# Mutating a minibinder against a phage neck terminator protein

Target, a phage neck terminator protein from Planococcaceae (possibly a single domain of it): MIAYDDWWLPLQRGLTAYVDKLVIQAETIGEQPKYPFVAIKQTSPAIGVGQPSIFTNSDGTQTIEQDYEMVLSITCYGATIESAADLASKARNYFLGKGTVELSDANIAIVDVLATINRDVFLTVDYERRVGFDVRLRLRDTETYAIDVIEKVTINVEEGG

Starting minibinder, 84 residues: SSEFERLLERGVEAGRRHGEEAAEEAFREAERFALRRPAFDDEDQKIVIRVYALVDDIRIIRLFLRAYFRVNRAFRERERRRHQ

Predicted starting complex, target first:
């Protein structure tokens, strides 16, 4: 099982440092940070993909890996279209460049960075400009145990469902 | 570092060591300090961004943001009144 903090914290930290603006969850509050800022919405839960991989390590332990995917909607808010668009471009560049390395260190792979910014939802309103894109992430849940423990006992922390 | 930054960092550390109530008390102290000042400028905003990236617990992030939003709202209100 993938704990929320396992992906949100590395993402929020890395993206915030890269764009130098606040990165918040879209549903957190009814208030907004000072413009410009980034809001992220998880549009689907993490869903298991493929079959688990199982392999034996050189030290005699066995490892089980299960991949999960989720989609995030990244929306950048600004007082002007230029500031929202500039922030969105920078945020998108994070996922195309530095973010691939940083998030990989946290077991997060970037599967796709969609170029679909021309969506109706991402178009600005008269008093608030919004520019956004979607990102698909793949996360890996890993458990390692001694082989001489054959009896299947628990799949708790990393339950497949 | 500034006193505002120190107070915010203390809230992050209190959350790490002692949990949500300690963090909330410390963040409210930082909030009160900020509200006593005449303005909340770009350097203050940079401090918020920098310390925000240091929080390593989602529950503490929420408390941090509540304090920041109360400060931000108060200064927006002060600016609006000055233009009237």

The site comprised a helical face of the target (Tyr4 to Ala17), a loop and strand (Asp20 to Ile24), and a further loop (Glu31 to Lys34). Binder helix 3 lay mainly around target Leu22, while helix 4 reached from target Trp8 to the Glu31 loop.

All structures and binding outcomes below came from computed assessments of the interface, and none was tested by experiment. Each variant was made from the template, meaning the best design up to that point. Mutations were always in the binder, and target residues are identified as such.

Variant 1. With p.Ala53Tyr and p.Phe69Met, predicted binding was reduced. The backbone of Ala53 had hydrogen-bonded to target Arg13, whereas Tyr53 rested against target Arg13 and Ala17 without that bond. Met69 kept the phenylalanine's contacts with target Glu31 and Pro33 but missed Gln32. Either the lost bond or the poorer coverage of the loop could have been responsible. The starting design remained the template.

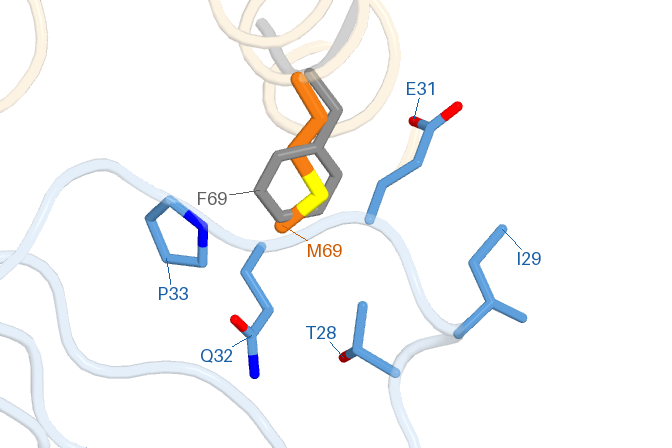
Mutation p.Phe69Met beside target Glu31, Gln32 and Pro33, with the old side chain in gray, the new one in orange and target residues in blue. Here and below, any dashes link polar atoms that lie close in one sampled model; only those that persist from model to model count as bonds in the text.

Variant 2. The pair p.Phe69Trp and p.Arg73Lys gave much lower predicted affinity. Although larger than phenylalanine, Trp69 touched only target Glu31, giving up Gln32 and Pro33. Lys73 stayed against target Glu31 but did not reproduce the arginine's salt bridge. Conserving aromatic character and positive charge had not conserved the interactions, and neither mutation was kept.

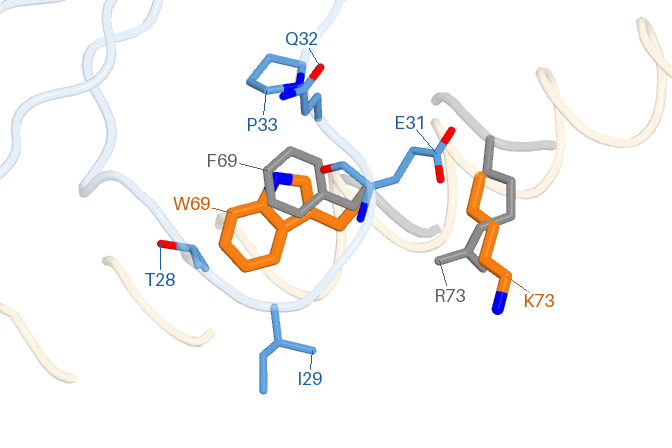
Mutations p.Phe69Trp and p.Arg73Lys with target Glu31, Gln32 and Pro33.

Variant 3. Combining p.Ile61Met, p.Tyr68Ile and p.Phe69Leu was predicted to be harmful. Tyr68 had lain against target Leu22 and Pro33 and hydrogen-bonded to the backbone of target Lys34; Ile68 made no lasting contact. Leu69 lost target Gln32. These losses apparently outweighed the closer fit of Met61 to target Trp8 and Gln12, along with new contacts elsewhere, such as Tyr52 with target Thr16. The template stood.

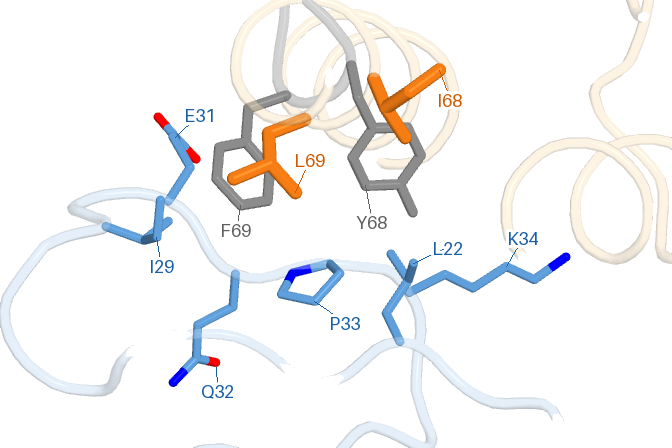
Mutations p.Phe69Leu and p.Tyr68Ile near target Leu22 and Glu31 to Lys34.

Variant 4. After p.Asp57Tyr, p.Ile61Val and p.Phe69Trp, predicted binding was sharply reduced. Positions 57 and 61 stayed at the margin, grazing target Leu9. Trp69 kept target Pro33 but exchanged Glu31 and Gln32 for Ile24 and Thr28. Although Ile58 gained target Leu9, Val48 left target Leu22, and both Ala53 and Tyr68 lost their hydrogen bonds. Such scattered changes suggested that the binder had shifted, and the variant was dropped.

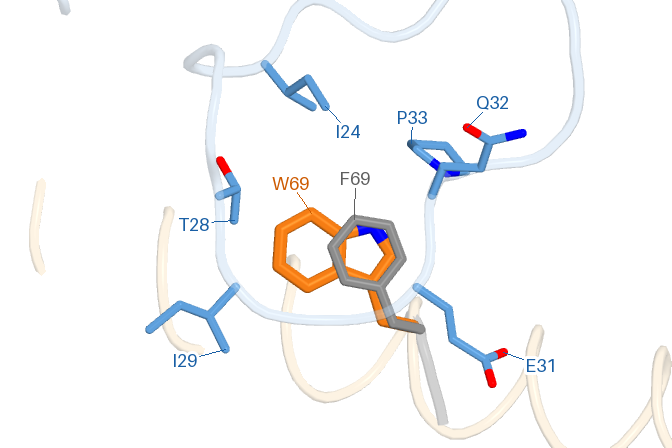
Mutation p.Phe69Trp among target Ile24, Thr28, Glu31 and Pro33.

Variant 5. Predicted affinity was far lower with p.Gln45Lys and p.Asp56Glu. Gln45 had leaned on target Lys34, and Asp56 had only brushed target Leu9 and Arg13. The variant could not be placed reliably on the target, so its contacts were unknown. Repulsion between Lys45 and target Lys34 was a plausible cause. The template was retained.

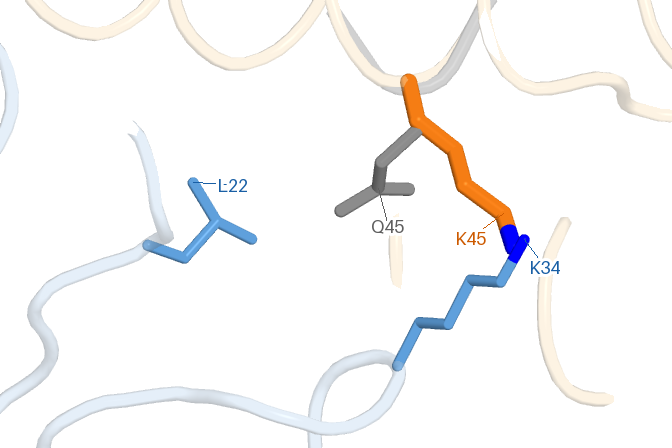
Mutation p.Gln45Lys, overlaid on the template's pose, with target Leu22 and Lys34.

Variant 6. The set p.Tyr52Asn, p.Asp56Met and p.Tyr68Val was predicted to be very harmful. No dependable binding arrangement emerged. Tyr52 had covered target Gln12, Leu22 and Val23 and hydrogen-bonded to the Val23 backbone, much as Tyr68 did at target Pro33 and Lys34. Asparagine and valine probably lacked the reach and surface to replace the two rings. Nothing was carried forward.

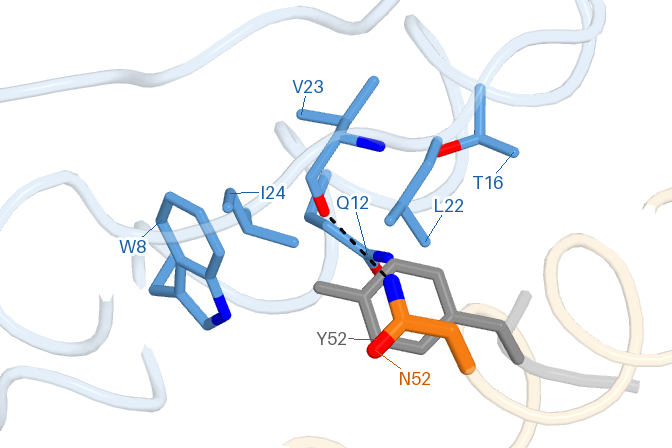
Mutation p.Tyr52Asn with target Gln12, Thr16, Leu22 and Val23.

Variant 7. Introducing p.Asp56Arg, p.Leu65Lys and p.Phe69Arg greatly reduced predicted binding. The binder's position became uncertain. Leu65 had sat on target Ile24 and Phe69 against target Glu31 to Pro33, so two hydrophobic contact residues had become charged. Burying a charge without a partner is costly, which may explain the result. The template did not change.

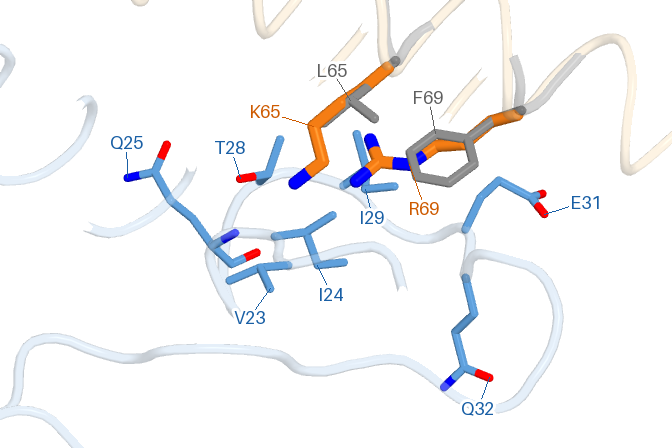
Mutations p.Phe69Arg and p.Leu65Lys, overlaid on the template's pose, near target Ile24, Thr28 and Glu31.

Variant 8. For p.Ile49Ser, p.Ile58Phe and p.Phe69Tyr, predicted affinity was much lower. There was no trustworthy model of the complex. Serine removed most of the nonpolar surface that Ile49 had offered target Asp20, Lys21 and Leu22, and phenylalanine may have been too bulky where Ile58 met target Tyr4, Asp5 and Trp8. The effect of the added hydroxyl at 69 could not be separated from these. All three were set aside.

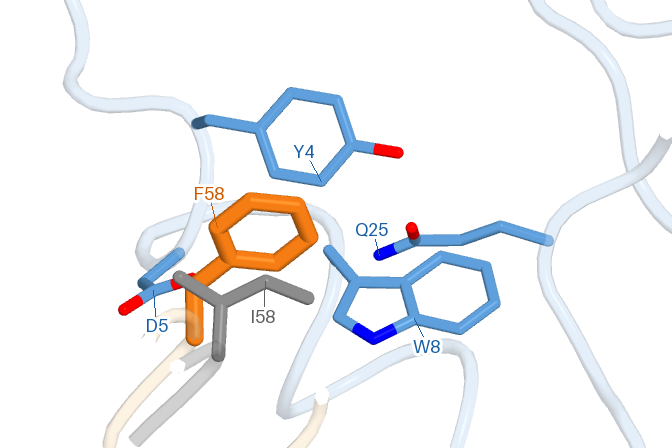
Mutation p.Ile58Phe beside target Tyr4, Asp5 and Trp8.

Variant 9. Together, p.Gln45Pro and p.Ala53Tyr were predicted to be severely harmful. The original residues had contacted target Lys34 and Arg13, respectively, but this variant had no well-defined placement. Tyr53 had still allowed a defined complex in variant 1, so suspicion fell more on the proline, which lacks a backbone amide hydrogen and could have distorted helix 3. The pair was discarded.

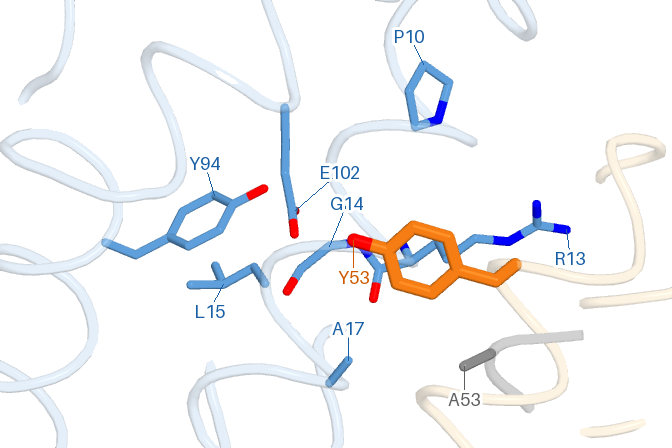
Mutation p.Ala53Tyr, overlaid on the template's pose, with target Arg13, Gly14 and Ala17.

Variant 10. Predicted binding was strongly reduced by p.Asp42Tyr, p.Tyr68Phe and p.Arg73Thr. The mutations removed the groups behind three polar links to one loop: the salt bridges from Asp42 to target Lys34 and from Arg73 to target Glu31, and the Tyr68 hydrogen bond. These links may have helped to orient the binder, which no longer docked convincingly. The template was left as it was.

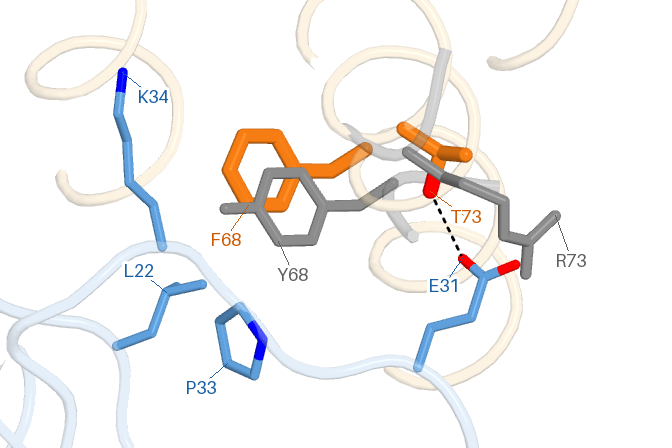
Mutations p.Tyr68Phe and p.Arg73Thr with target Leu22, Glu31, Pro33 and Lys34.

Variant 11. The mutations p.Ile49Trp and p.Arg76Tyr left predicted affinity far lower. No reliable geometry was available for reading new contacts. Arg76 had merely skimmed target Gln32, whereas Ile49 had fitted against target Asp20, Lys21 and Leu22. Crowding by the large indole at 49 therefore seemed the likelier cause. Neither mutation was adopted.

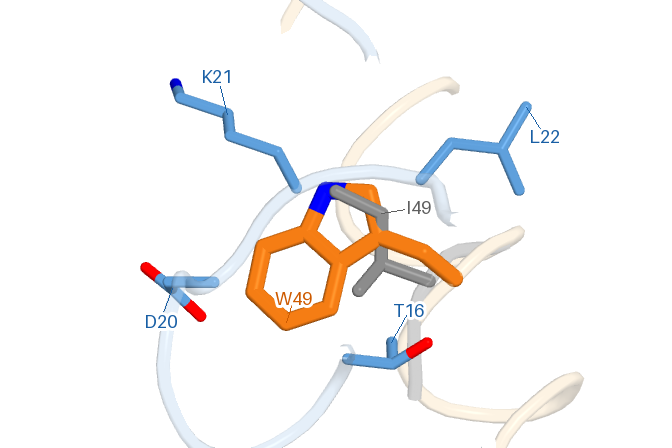
Mutation p.Ile49Trp beside target Thr16, Asp20, Lys21 and Leu22.

Variant 12. With p.Ile61Asn and p.Tyr68Asn, predicted affinity was lower. Position 61 remained peripheral. Asn68 only grazed target Leu22 and reached neither Pro33 nor the Lys34 backbone, suggesting that a short polar group could not substitute for tyrosine. Leu65 picked up target Leu22, but Val48 lost it, Tyr52 stopped packing against target Val23, and Ala53 lost its hydrogen bond. The starting design stayed in place.

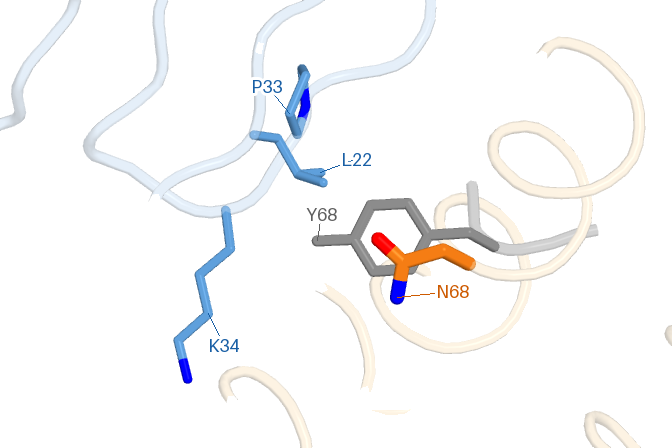
Mutation p.Tyr68Asn with target Leu22, Pro33 and Lys34.

Variant 13. The combination of p.Asp56Leu, p.Tyr68Met and p.Asn72Tyr was predicted to be highly harmful. Leu56 settled more fully onto target Arg13, and Tyr72 traded a hydrogen bond with the target Gln32 backbone for contact with target Pro33. Met68, however, kept none of the tyrosine's interactions. The added packing apparently could not offset these losses, and the variant was not kept.

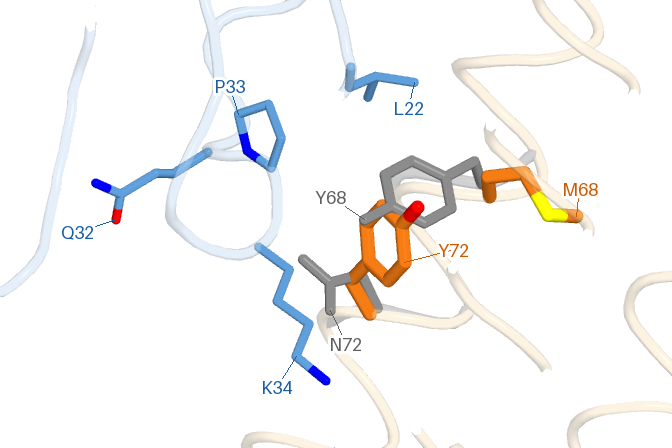
Mutations p.Asn72Tyr and p.Tyr68Met near target Leu22, Gln32, Pro33 and Lys34.

Variant 14. With p.Ile49Val and p.Val55Ile, predicted binding was improved. Val49 met target Asp20, Lys21 and Leu22 just as isoleucine had, and Ile55 remained in glancing contact with target Leu9, Gln12 and Arg13. Both mutations preserved a branched hydrophobic side chain, one losing a carbon and the other gaining one. The contacts did not explain the gain. This variant became the template.

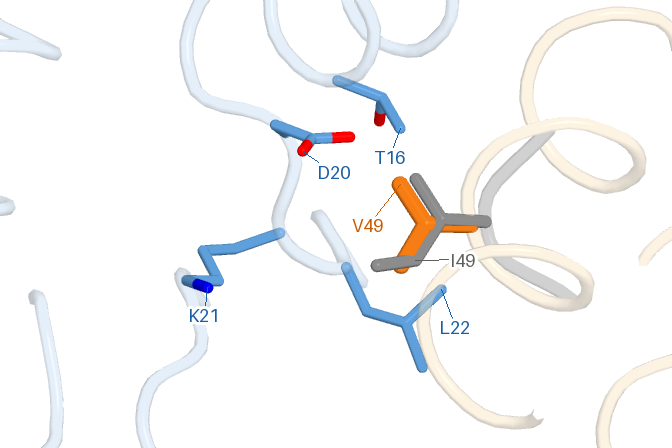
Mutation p.Ile49Val beside target Thr16, Asp20, Lys21 and Leu22.

Variant 15. Predicted affinity was much lower after p.Val49Trp and p.Tyr68Phe. As in the earlier variants containing Trp49 or Phe68, the binder found no convincing position. Tryptophan may have crowded target Asp20 to Leu22, while phenylalanine lacked the hydroxyl for bonding to the target Lys34 backbone. Neither was tested alone. The template remained variant 14.

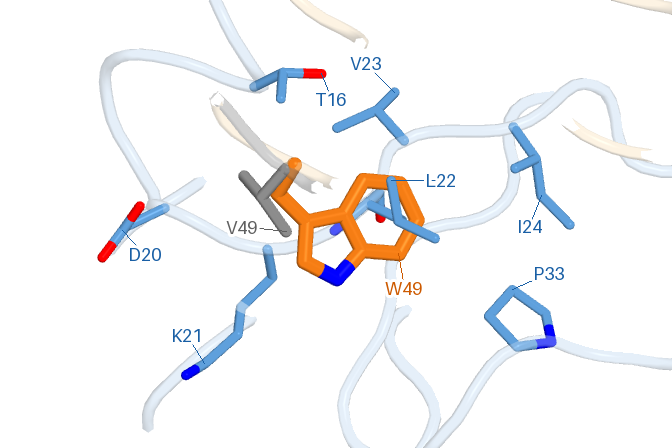
Mutation p.Val49Trp, overlaid on the template's pose, with target Asp20, Lys21 and Leu22.

Variant 16. Adding p.Phe40Leu, p.Leu54Lys and p.Leu65Phe reduced predicted binding considerably. Positions 40 and 54 lost their faint contacts with target Lys34 and Arg13, respectively. Phe65 reached target Leu22 as well as Ile24, and Tyr52 gained a hydrogen bond to target Gln12, but Ala53 lost its bond to target Arg13 and Ile58 left target Trp8. A new positive charge near target Arg13 may have contributed. The mutations were dropped.

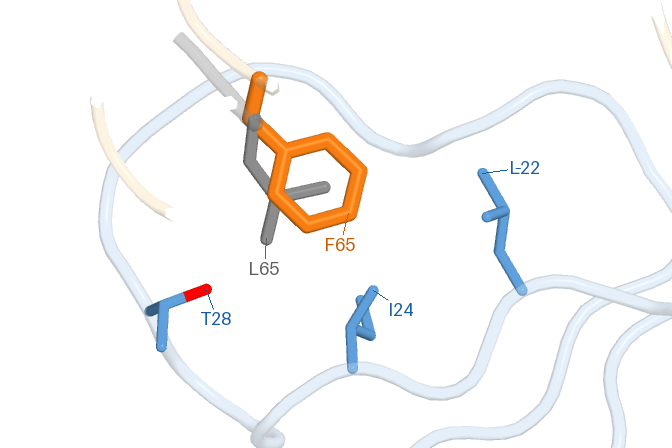
Mutation p.Leu65Phe with target Leu22, Ile24 and Thr28.

Variant 17. The set p.Ile58Ser, p.Phe69Tyr and p.Asn72Arg was predicted to be helpful. Ser58 replaced packing against target Tyr4, Asp5 and Trp8 with a hydrogen bond to Asp5, whose carboxylate is a natural partner for a hydroxyl. Tyr69 preserved the ring's contacts with target Glu31, Gln32 and Pro33. Arg72 gave up the bond to the target Gln32 backbone and lay along target Pro33 and Lys34, presumably helped by its length. No single mutation could be credited, and all three entered the template.

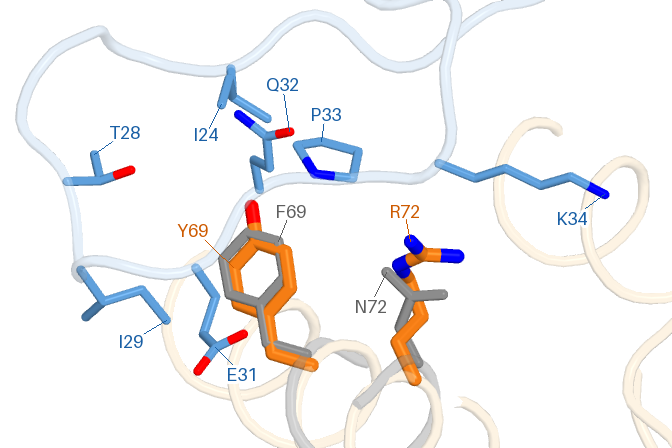
Mutations p.Phe69Tyr and p.Asn72Arg with target Glu31, Gln32, Pro33 and Lys34.

Variant 18. Predicted binding was essentially unchanged by p.Arg72Val and p.Arg73His. Val72 kept target Lys34 but not Pro33, and His73 replaced the salt bridge to target Glu31 with a hydrogen bond and packing. Asp42 lost its salt bridge to target Lys34, while Phe40 gained packing and a backbone hydrogen bond there. Tyr52 bonded to target Gln12 through its side chain instead of its backbone. The exchanges appeared to balance, and the template was retained.

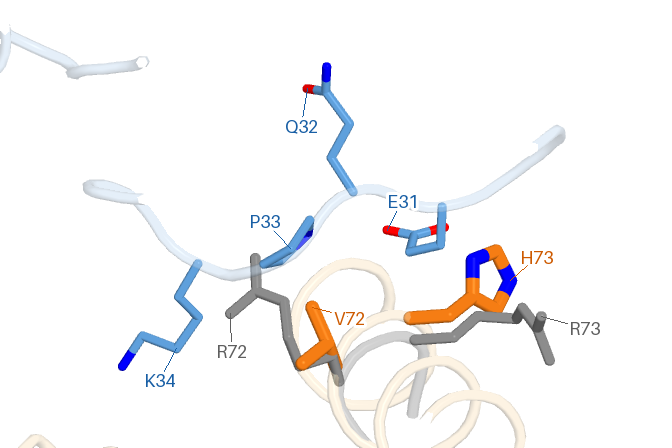
Mutations p.Arg72Val and p.Arg73His with target Glu31, Gln32, Pro33 and Lys34.

The best design overall was variant 17, carrying p.Ile49Val, p.Val55Ile, p.Ile58Ser, p.Phe69Tyr and p.Asn72Arg. Its predicted binding was greatly improved over the start, and its interface was modelled with confidence.

Final sequence: SSEFERLLERGVEAGRRHGEEAAEEAFREAERFALRRPAFDDEDQKIVVRVYALIDDSRIIRLFLRAYYRVRRAFRERERRRHQ

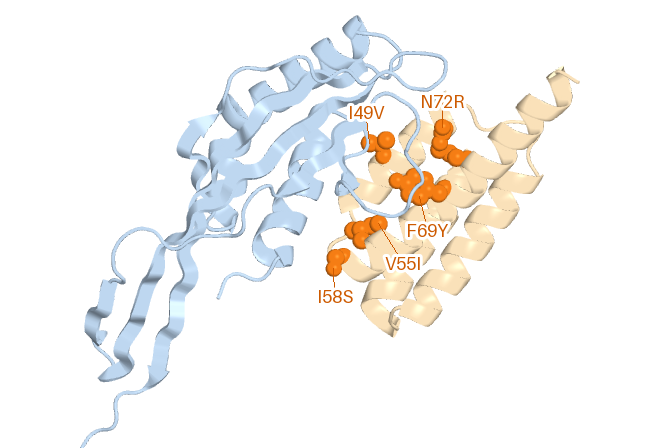
The whole final complex, with the target in pale blue, the binder in pale orange and side chains that differ from the start as orange spheres.

The predictions favored a binder with tyrosines at 52 and 68, each combining packing against target Leu22 with a hydrogen bond to the target backbone, at Val23 and Lys34 respectively. Every variant that replaced Tyr68 fared worse, although always alongside other mutations; Tyr52 was replaced only once. Compact hydrophobic residues, Val48 and Val49, completed the patch around target Leu22. At 69, only phenylalanine and tyrosine were seen to span target Glu31, Gln32 and Pro33.

Around this center, the favored design was largely polar: Ser58 bonded to target Asp5, Asp42 paired with target Lys34, Gln45 and Arg72 lay against that same lysine, and Arg73 and Arg76 paired with target Glu31. Positions 72 and 73 had some latitude, since valine and histidine together were predicted to be harmless. With the caution that mutations were never tested singly, the predictions argued against tryptophan at 49 or 69, tyrosine at 53, lysine or proline at 45, positive charges at the hydrophobic positions 65 and 69, and giving up either Tyr52 or Tyr68.